# Designing a nanobody against a bacterial PIN domain

The target is a bacterial PIN domain-containing protein, and the sequence used here may be just one domain of it. The binding site spans helices and loops, combining nonpolar side chains with acidic ones and exposed backbone.

Target sequence: MILVDTNIIIDFWKQPSEKYKKVFMNEDIAICGIVIAELIHGAKTEKEIKKIIEALDCFTFLNISEKDWFEIGKLLNKLKNKGLNFPFQDGVLSYLAIKNNFAIWTNDKHFDLIQKNIQKLKIYKID

Starting nanobody: QVQLVESGGGLVQAGGSLRLSCAASGSDPNLNAFGWYRQAPGKQRELVAAIGRLGTTKYADSVKGRFTISRDNAKNTVYLQMNSLKPGDTAVYYCNLGRNFNSLRDGYWGQGTQVTVSS

Predicted complex (target, then binder):
Amino acid sequence: MILVDTNIIIDFWKQPSEKYKKVFMNEDIAICGIVIAELIHGAKTEKEIKKIIEALDCFTFLNISEKDWFEIGKLLNKLKNKGLNFPFQDGVLSYLAIKNNFAIWTNDKHFDLIQKNIQKLKIYKID
Amino acid sequence: QVQLVESGGGLVQAGGSLRLSCAASGSDPNLNAFGWYRQAPGKQRELVAAIGRLGTTKYADSVKGRFTISRDNAKNTVYLQMNSLKPGDTAVYYCNLGRNFNSLRDGYWGQGTQVTVSS
């Protein structure tokens, strides 16, 4: 199971590559509420919003409980105490990937640094 | 922990209609897609229709325009309205519930309900 970053979806929609297409067609893709909100926030029209919703309905949605929000905060606090200050959304994605034993699909190198400090984090690499 | 119970199968004449229902009991918040599959004797189980948590539908080409999938999220129930039935629609129909459209086969399955279409 692959947890996808917003930018992977945006990059695929802008310039669909065969590598990305094979992953989206053949792998189980998960999203969280941050990805949904970022994609909807970036839309210009209600027609685009409708297309985004239909595309995202094909993916697994990972819910976030109150308990999960406490654990996300603890994760980010732990990284801060090591001198690592990441965007909040990177903490959310990292937590969900670890909790569900999923690999994160992203081009953001921040996650490589998070992985060095939290070895349970898996990163999906397209080769 | 999740159980699926199908109902509504039976014998019907060609050109007739049936409505299948499948109620899911138990909960798993990561299960987002319902599907209906069918299996005729000697054939592989095939997807008939699927519906996502937000109402997006998919259909096999052989049933487009004749079958309609719907869901009631309050009852955690999926339906298959089957119109203009043909003898080739004769099969055991299975509902399932999975994480998404691509992983339905790895989800939970009902016991199946027989649909027989006589000529």

All structures and outcomes here are predicted, and none has been measured. Residues are numbered sequentially along each chain, with no antibody numbering scheme.

At the start, the binder's CDR2 loop gathers around the target's D57, while its CDR3 loop lies along the target's C58, F59 and T60. Each candidate is compared with the parent sequence, the best design up to that point.

## CDR2 and the target's D57

What does the binder make of R53K/F101Y, two conservative mutations in CDR2 and CDR3? Computed binding stays about level, so the parent sequence remains. R53 forms a salt bridge with the target's D57 and a hydrogen bond to the backbone of F59. Lysine loses both, but still rests against F61 and bonds to D57 through its backbone. In CDR3, Y101 adds the target's D57 to the contact phenylalanine makes with C58, while the binder's R99 loses a backbone bond to T60. The salt bridge seems dispensable, unless the tyrosine compensates.

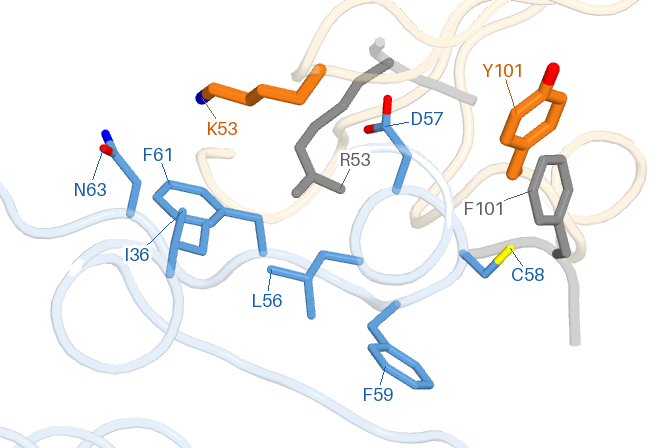
R53K/F101Y near the target's D57, C58, F59 and F61, with old side chains in gray, new ones in orange and target residues in blue. These views use one predicted model apiece and draw its polar contacts as dashes; the text counts only contacts that most of the models share.

How does CDR2 respond to L54K/T56H? The candidate is inferior by the score, and the model cannot place it reliably. In the parent sequence, L54 lies against the target's I53 and D57, and T56 bonds to D57 through both backbone and side chain. Lysine may bring a charge too near a nonpolar surface, or histidine may fit poorly where the small hydroxyl sits.

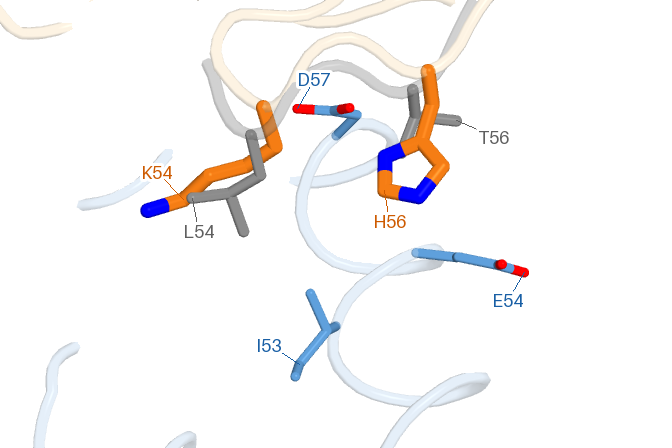
L54K/T56H beside the target's I53, E54 and D57.

## CDR3 and the target's D28

What follows from R99K/S103G in CDR3? Computed binding hardly moves, and neither mutation is kept. R99 leans on the target's M1 and T60 and makes a backbone bond to T60, whereas lysine forms a salt bridge with D28 instead. S103 only grazes D28, and glycine has no lasting contact. One set of interactions may simply be replacing another of similar worth.

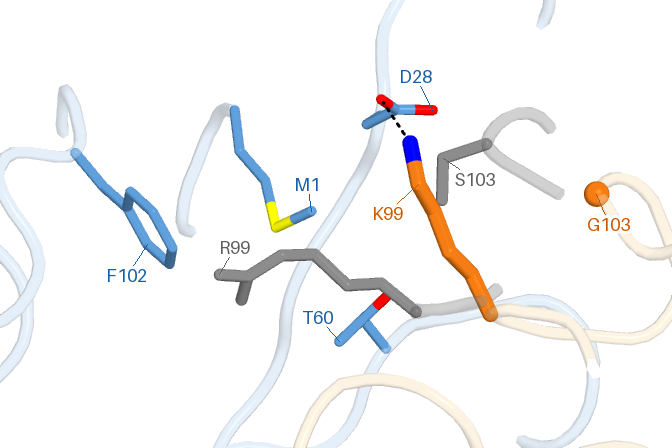
R99K/S103G with the target's M1, D28 and T60.

And S103A on its own? It too ties with the parent sequence by the score and is set aside. Alanine brushes the target's D28 as lightly as serine does, so the hydroxyl appears to contribute little. Elsewhere, the binder's R53 gains a hydrogen bond to the backbone of the target's L56, with no evident benefit.

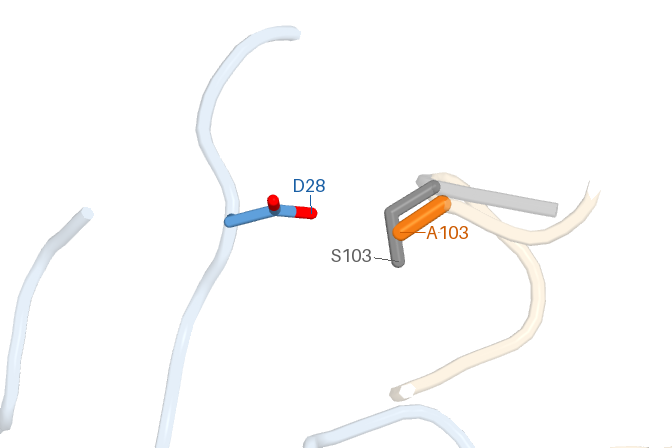
S103A next to the target's D28.

## The target's surface from F24 to F61

Where does L54R/N100A, pairing a CDR2 mutation with one in CDR3, take the design? Computed binding goes down, and no dependable binding geometry emerges. Arginine puts a charge where leucine meets the target's I53. Alanine removes the amide of the binder's N100, which hydrogen-bonds to the target's T60 and lies against F59 and T60. Either loss could be responsible.

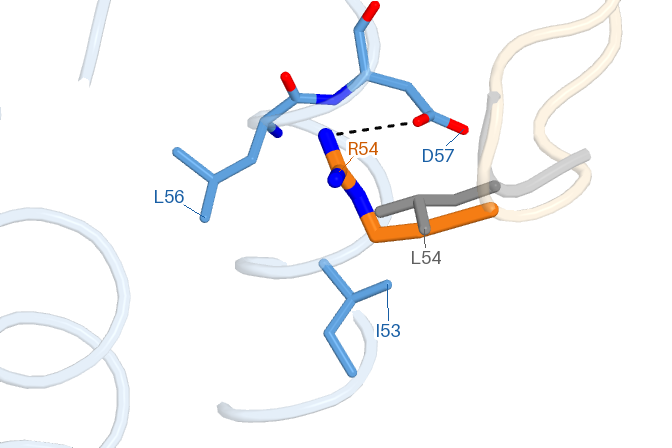
L54R beside the target's I53, L56 and D57.

What happens with R53F, an aromatic ring in place of a charge in CDR2? The candidate is superior by the score and becomes the parent sequence. Phenylalanine gives up the salt bridge to the target's D57 and the bond to F59, while keeping the backbone bond to D57 and the contact with F61. Nearby, the binder's L54 trades the target's I53 for I36 and L56, and its T56 reaches E54. In CDR3, R99 loses its backbone bond to the target's T60, and F101 leaves C58. A ring probably suits F61 and its nonpolar surroundings better than a charged group that is costly to strip of water.

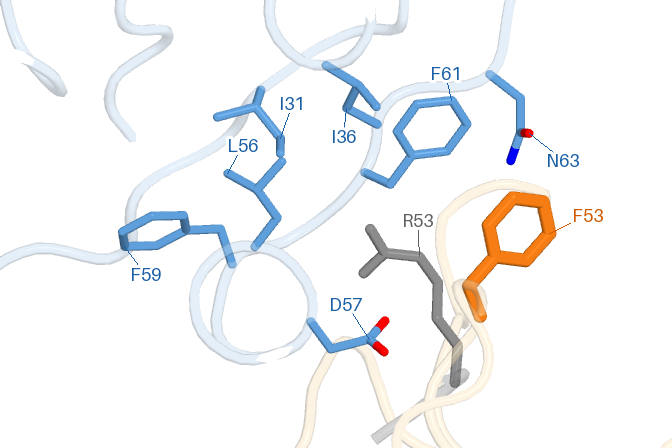
R53F among the target's I36, L56, D57, F59 and F61.

Does N102R in CDR3 make a difference? By the score it is about equal, so the parent sequence stands. Asparagine scarcely reaches the target's C58, while the longer arginine donates hydrogen bonds to the backbone of F24 and M25. Such bonds may only repay the cost of fixing a flexible side chain and displacing water.

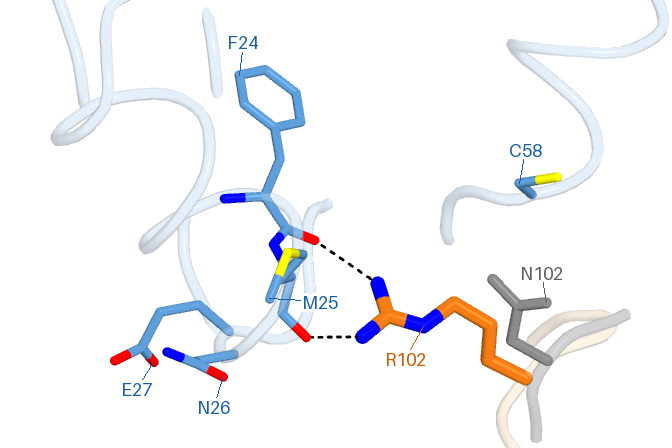
N102R with the target's F24, M25 and C58.

How does G52I/L54E fare in CDR2? Computed binding goes down sharply, and the predicted placement becomes unreliable. G52 just skims the target's D57, leaving perhaps too little room for isoleucine. Glutamate replaces a leucine nestled against the target's I36, L56 and D57, setting a negative charge beside nonpolar groups and another acid. Crowding and repulsion are both plausible.

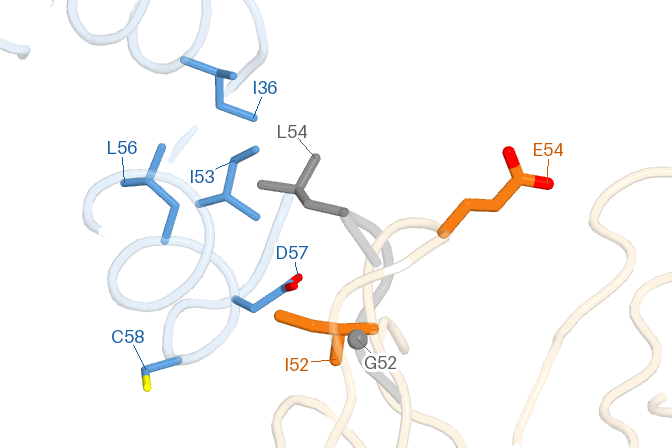
G52I/L54E laid onto the earlier design's pose, near the target's I36, L56 and D57.

## The rim of the interface

What comes of L31Y/T57G, in CDR1 and CDR2? Computed binding goes up, and both mutations are carried forward. Neither position holds a lasting contact with the target, before or after. Elsewhere, the binder's L54 regains the target's I53 and lets go of L56, its N32 leaves F61, and its N100 leaves C58. These shifts do not explain the gain, which might come from loop shape and cannot be assigned to either mutation.

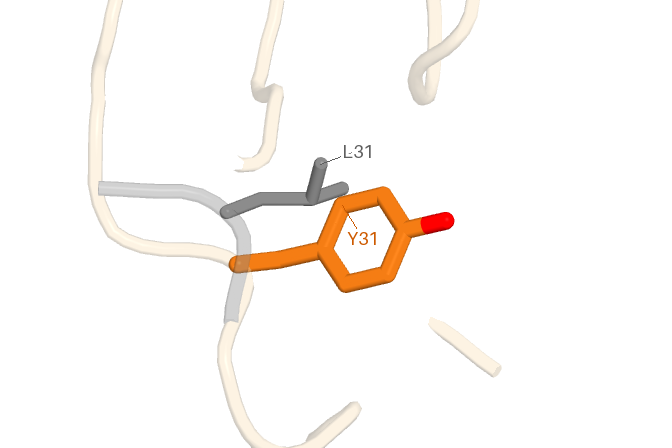
L31Y, with no target residue close enough to be drawn.

What does a single methyl group do in G52A, in CDR2? This candidate is inferior by the score. Alanine presses on the target's D57, which glycine only skims, and the binder's F53 loses its backbone bond to that residue. The binder's N30 also loses a bond to the target's N100, and T56 slips off E54. New contacts from the binder's P29, N32 and L54 do not make up for it. Together with the isoleucine candidate, this suggests that position 52 has little room for a side chain.

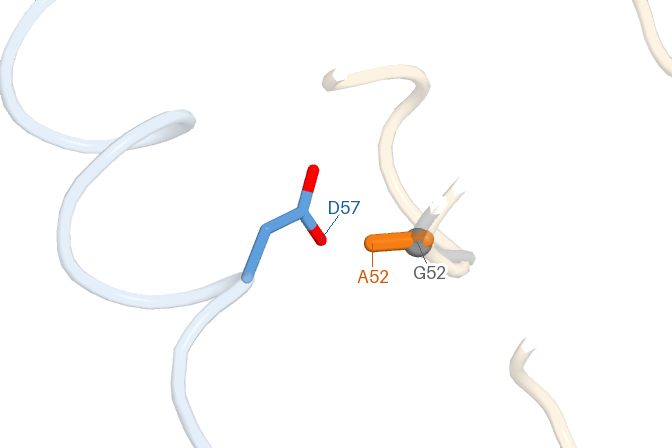
G52A beside the target's D57.

How does N30I/N102R, in CDR1 and CDR3, compare? It is superior by the score, and the pair joins the parent sequence. N30 touches the target's L62 and hydrogen-bonds to the target's N100 and the backbone of N63. Isoleucine exchanges these for nonpolar contact with T60 and F102. R102 bonds to the backbone of the target's M25 and E27, where asparagine has no lasting partner. The binder's P29 also gains a backbone-to-backbone bond with N63, and N32 returns to F61. N102R alone was neutral in an earlier parent sequence, which hints at a role for isoleucine, but N30I is never tested alone.

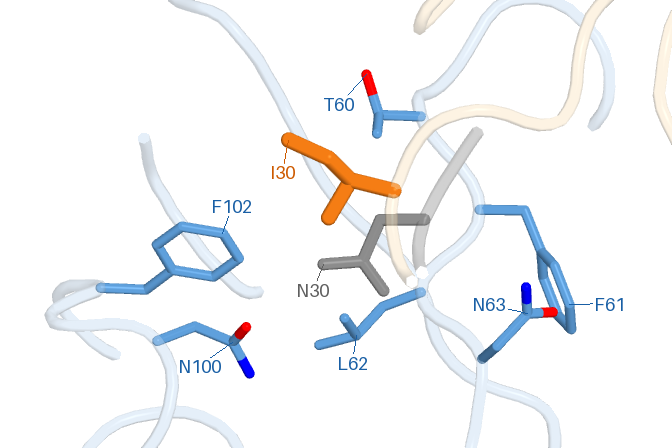
N30I among the target's T60, L62, N63, N100 and F102.

What is the effect of G98A in CDR3? Computed binding goes down. Neither glycine nor alanine stays in touch with the target, and the only new contact is between the binder's N100 and the target's F59. The contacts offer no explanation, though glycine may permit a backbone shape that alanine resists.

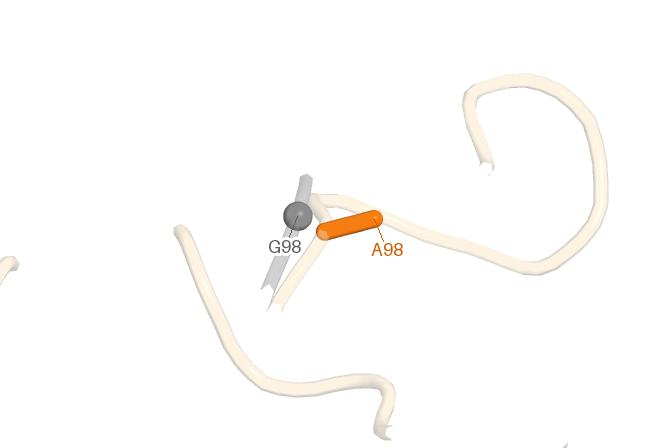
G98A, with no target residue near enough to show.

And if a second CDR3 mutation accompanies it, as G98A/D106G? The result is again inferior by the score. The binder's N100 picks up the target's F59 as before, and neither mutated position makes a lasting contact. D106 starts out near the target's like-charged D28 but has no steady contact in this parent sequence, and removing its charge does not offset G98A.

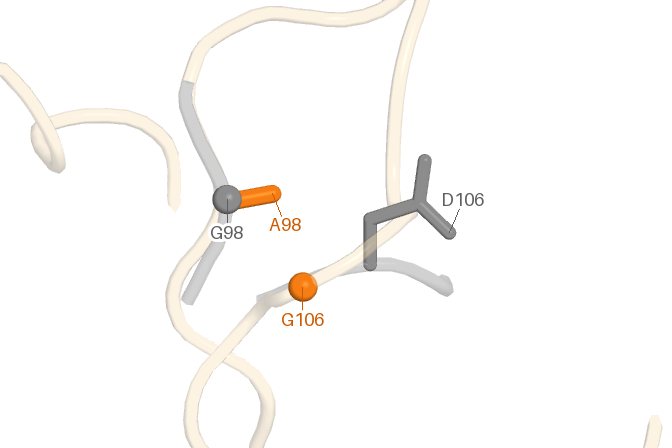
G98A/D106G, with no target residue within drawing range.

What about G55S/N100E, in CDR2 and CDR3? The candidate is far inferior by the score, with no trustworthy placement on the target. G55 bonds to the target's D57 through its backbone, in a turn that serine might strain. The binder's N100 hydrogen-bonds to the target's T60, and glutamate cannot donate such a bond and adds negative charge near D28 and D57. The two effects cannot be separated.

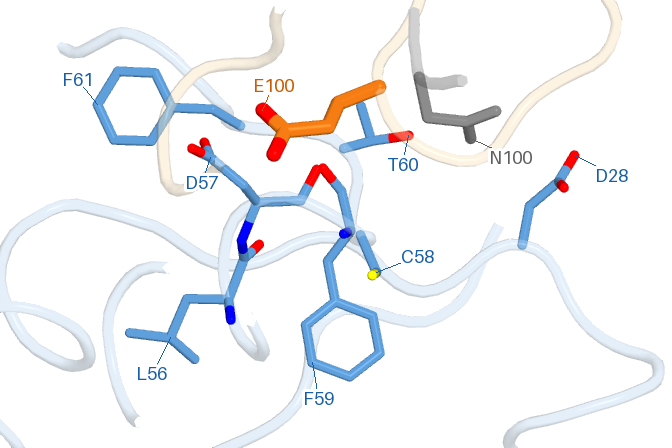
N100E laid onto the earlier design's pose, with the target's D28, D57, F59 and T60.

## Side chains around the target's F61

How do the size changes of N32Y/L54V, in CDR1 and CDR2, play out? Computed binding goes down. Tyrosine still rests on the target's F61, but lacks the hydrogen bonds N32 makes to the F61 backbone and to N63. The shorter valine keeps the target's L56 and D57 and no longer reaches I36 or I53. The binder's P29 and G55 lose backbone bonds and T56 leaves E54, while CDR3 gains contacts along the target's D57 to F59. Lost polar bonds and looser packing could each contribute.

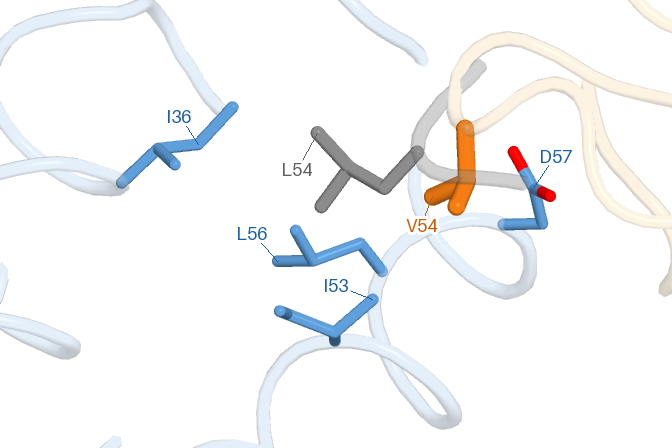
L54V with the target's I36, I53, L56 and D57.

What does I30F/F53Y bring to CDR1 and CDR2? By the score, it is inferior to the parent sequence. F30 keeps the target's F102 but moves from T60 to the target's L62 and N100. Y53 retains the contacts of phenylalanine, and its hydroxyl finds no bonding partner on the target. The bulkier residue at position 30 or the unpaired hydroxyl may be the cost.

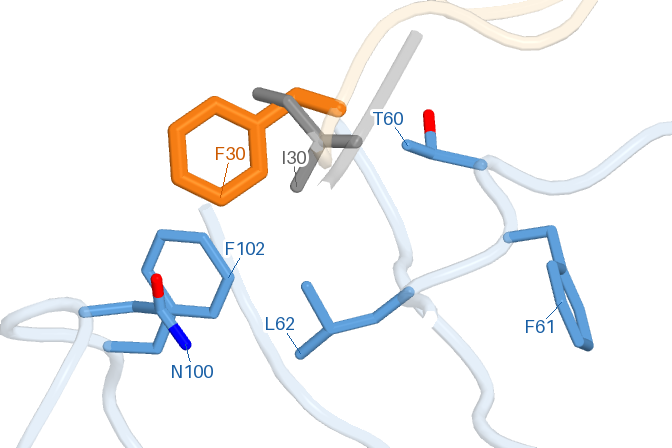
I30F near the target's T60, L62, N100 and F102.

Does the larger ring of F53W in CDR2 change anything? Computed binding is about the same, so phenylalanine stays. Tryptophan likewise lies against the target's F61 and bonds to D57 through its backbone. There seems to be room for it, but no further partner to gain.

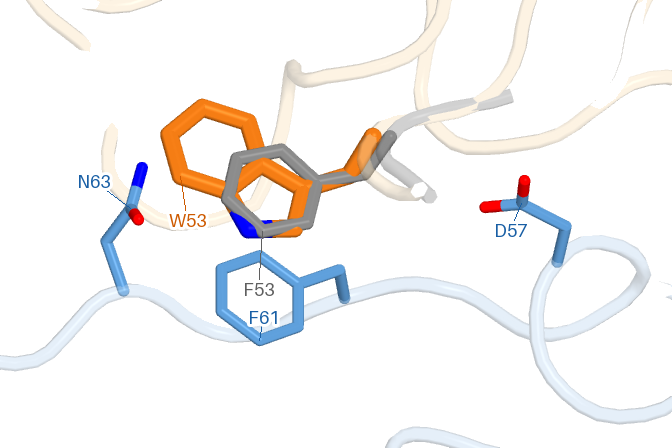
F53W beside the target's D57, F61 and N63.

## What this target wants from a binder

The best design carries N30I/L31Y/R53F/T57G/N102R. It is far superior to the start by the score, although its predicted interface is only moderately confident.

Final nanobody: QVQLVESGGGLVQAGGSLRLSCAASGSDPIYNAFGWYRQAPGKQRELVAAIGFLGTGKYADSVKGRFTISRDNAKNTVYLQMNSLKPGDTAVYYCNLGRNFRSLRDGYWGQGTQVTVSS

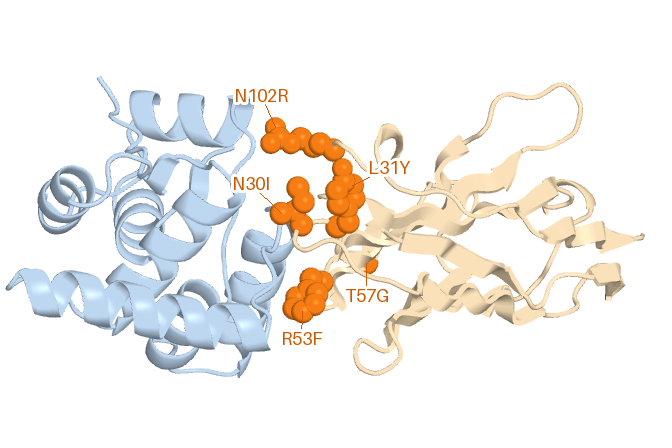
The whole final complex, with the target in pale blue, the binder in pale orange and side chains that differ from the start as orange spheres.

The predictions favor a CDR2 that surrounds the target's D57 with backbone hydrogen bonds from positions 53 to 56, helped by the hydroxyl of T56. Position 53 is best filled by phenylalanine or tryptophan against the target's F61, with no need for a salt bridge. Position 54 appears to want a nonpolar side chain of leucine's reach, spanning the target's I36, I53 and L56, though every replacement there comes with a second mutation.

In CDR1, the favored design sets isoleucine at position 30 against the target's T60 and F102, while P29 bonds to N63 and the amide of N32 bonds to F61 and N63. In CDR3, it has a positive side chain at 99 near the target's D28, asparagine at 100 bonding to T60, phenylalanine at 101 against D57, and arginine at 102 reaching the backbone of M25 and E27. Y31 and G57 are favored as a pair without steadily touching the target.

The predictions argue against replacing the binder's glycines at 52 and 98. Less directly, they also discourage charge at 54, a side chain at 55, and loss of the amides at 32 and 100.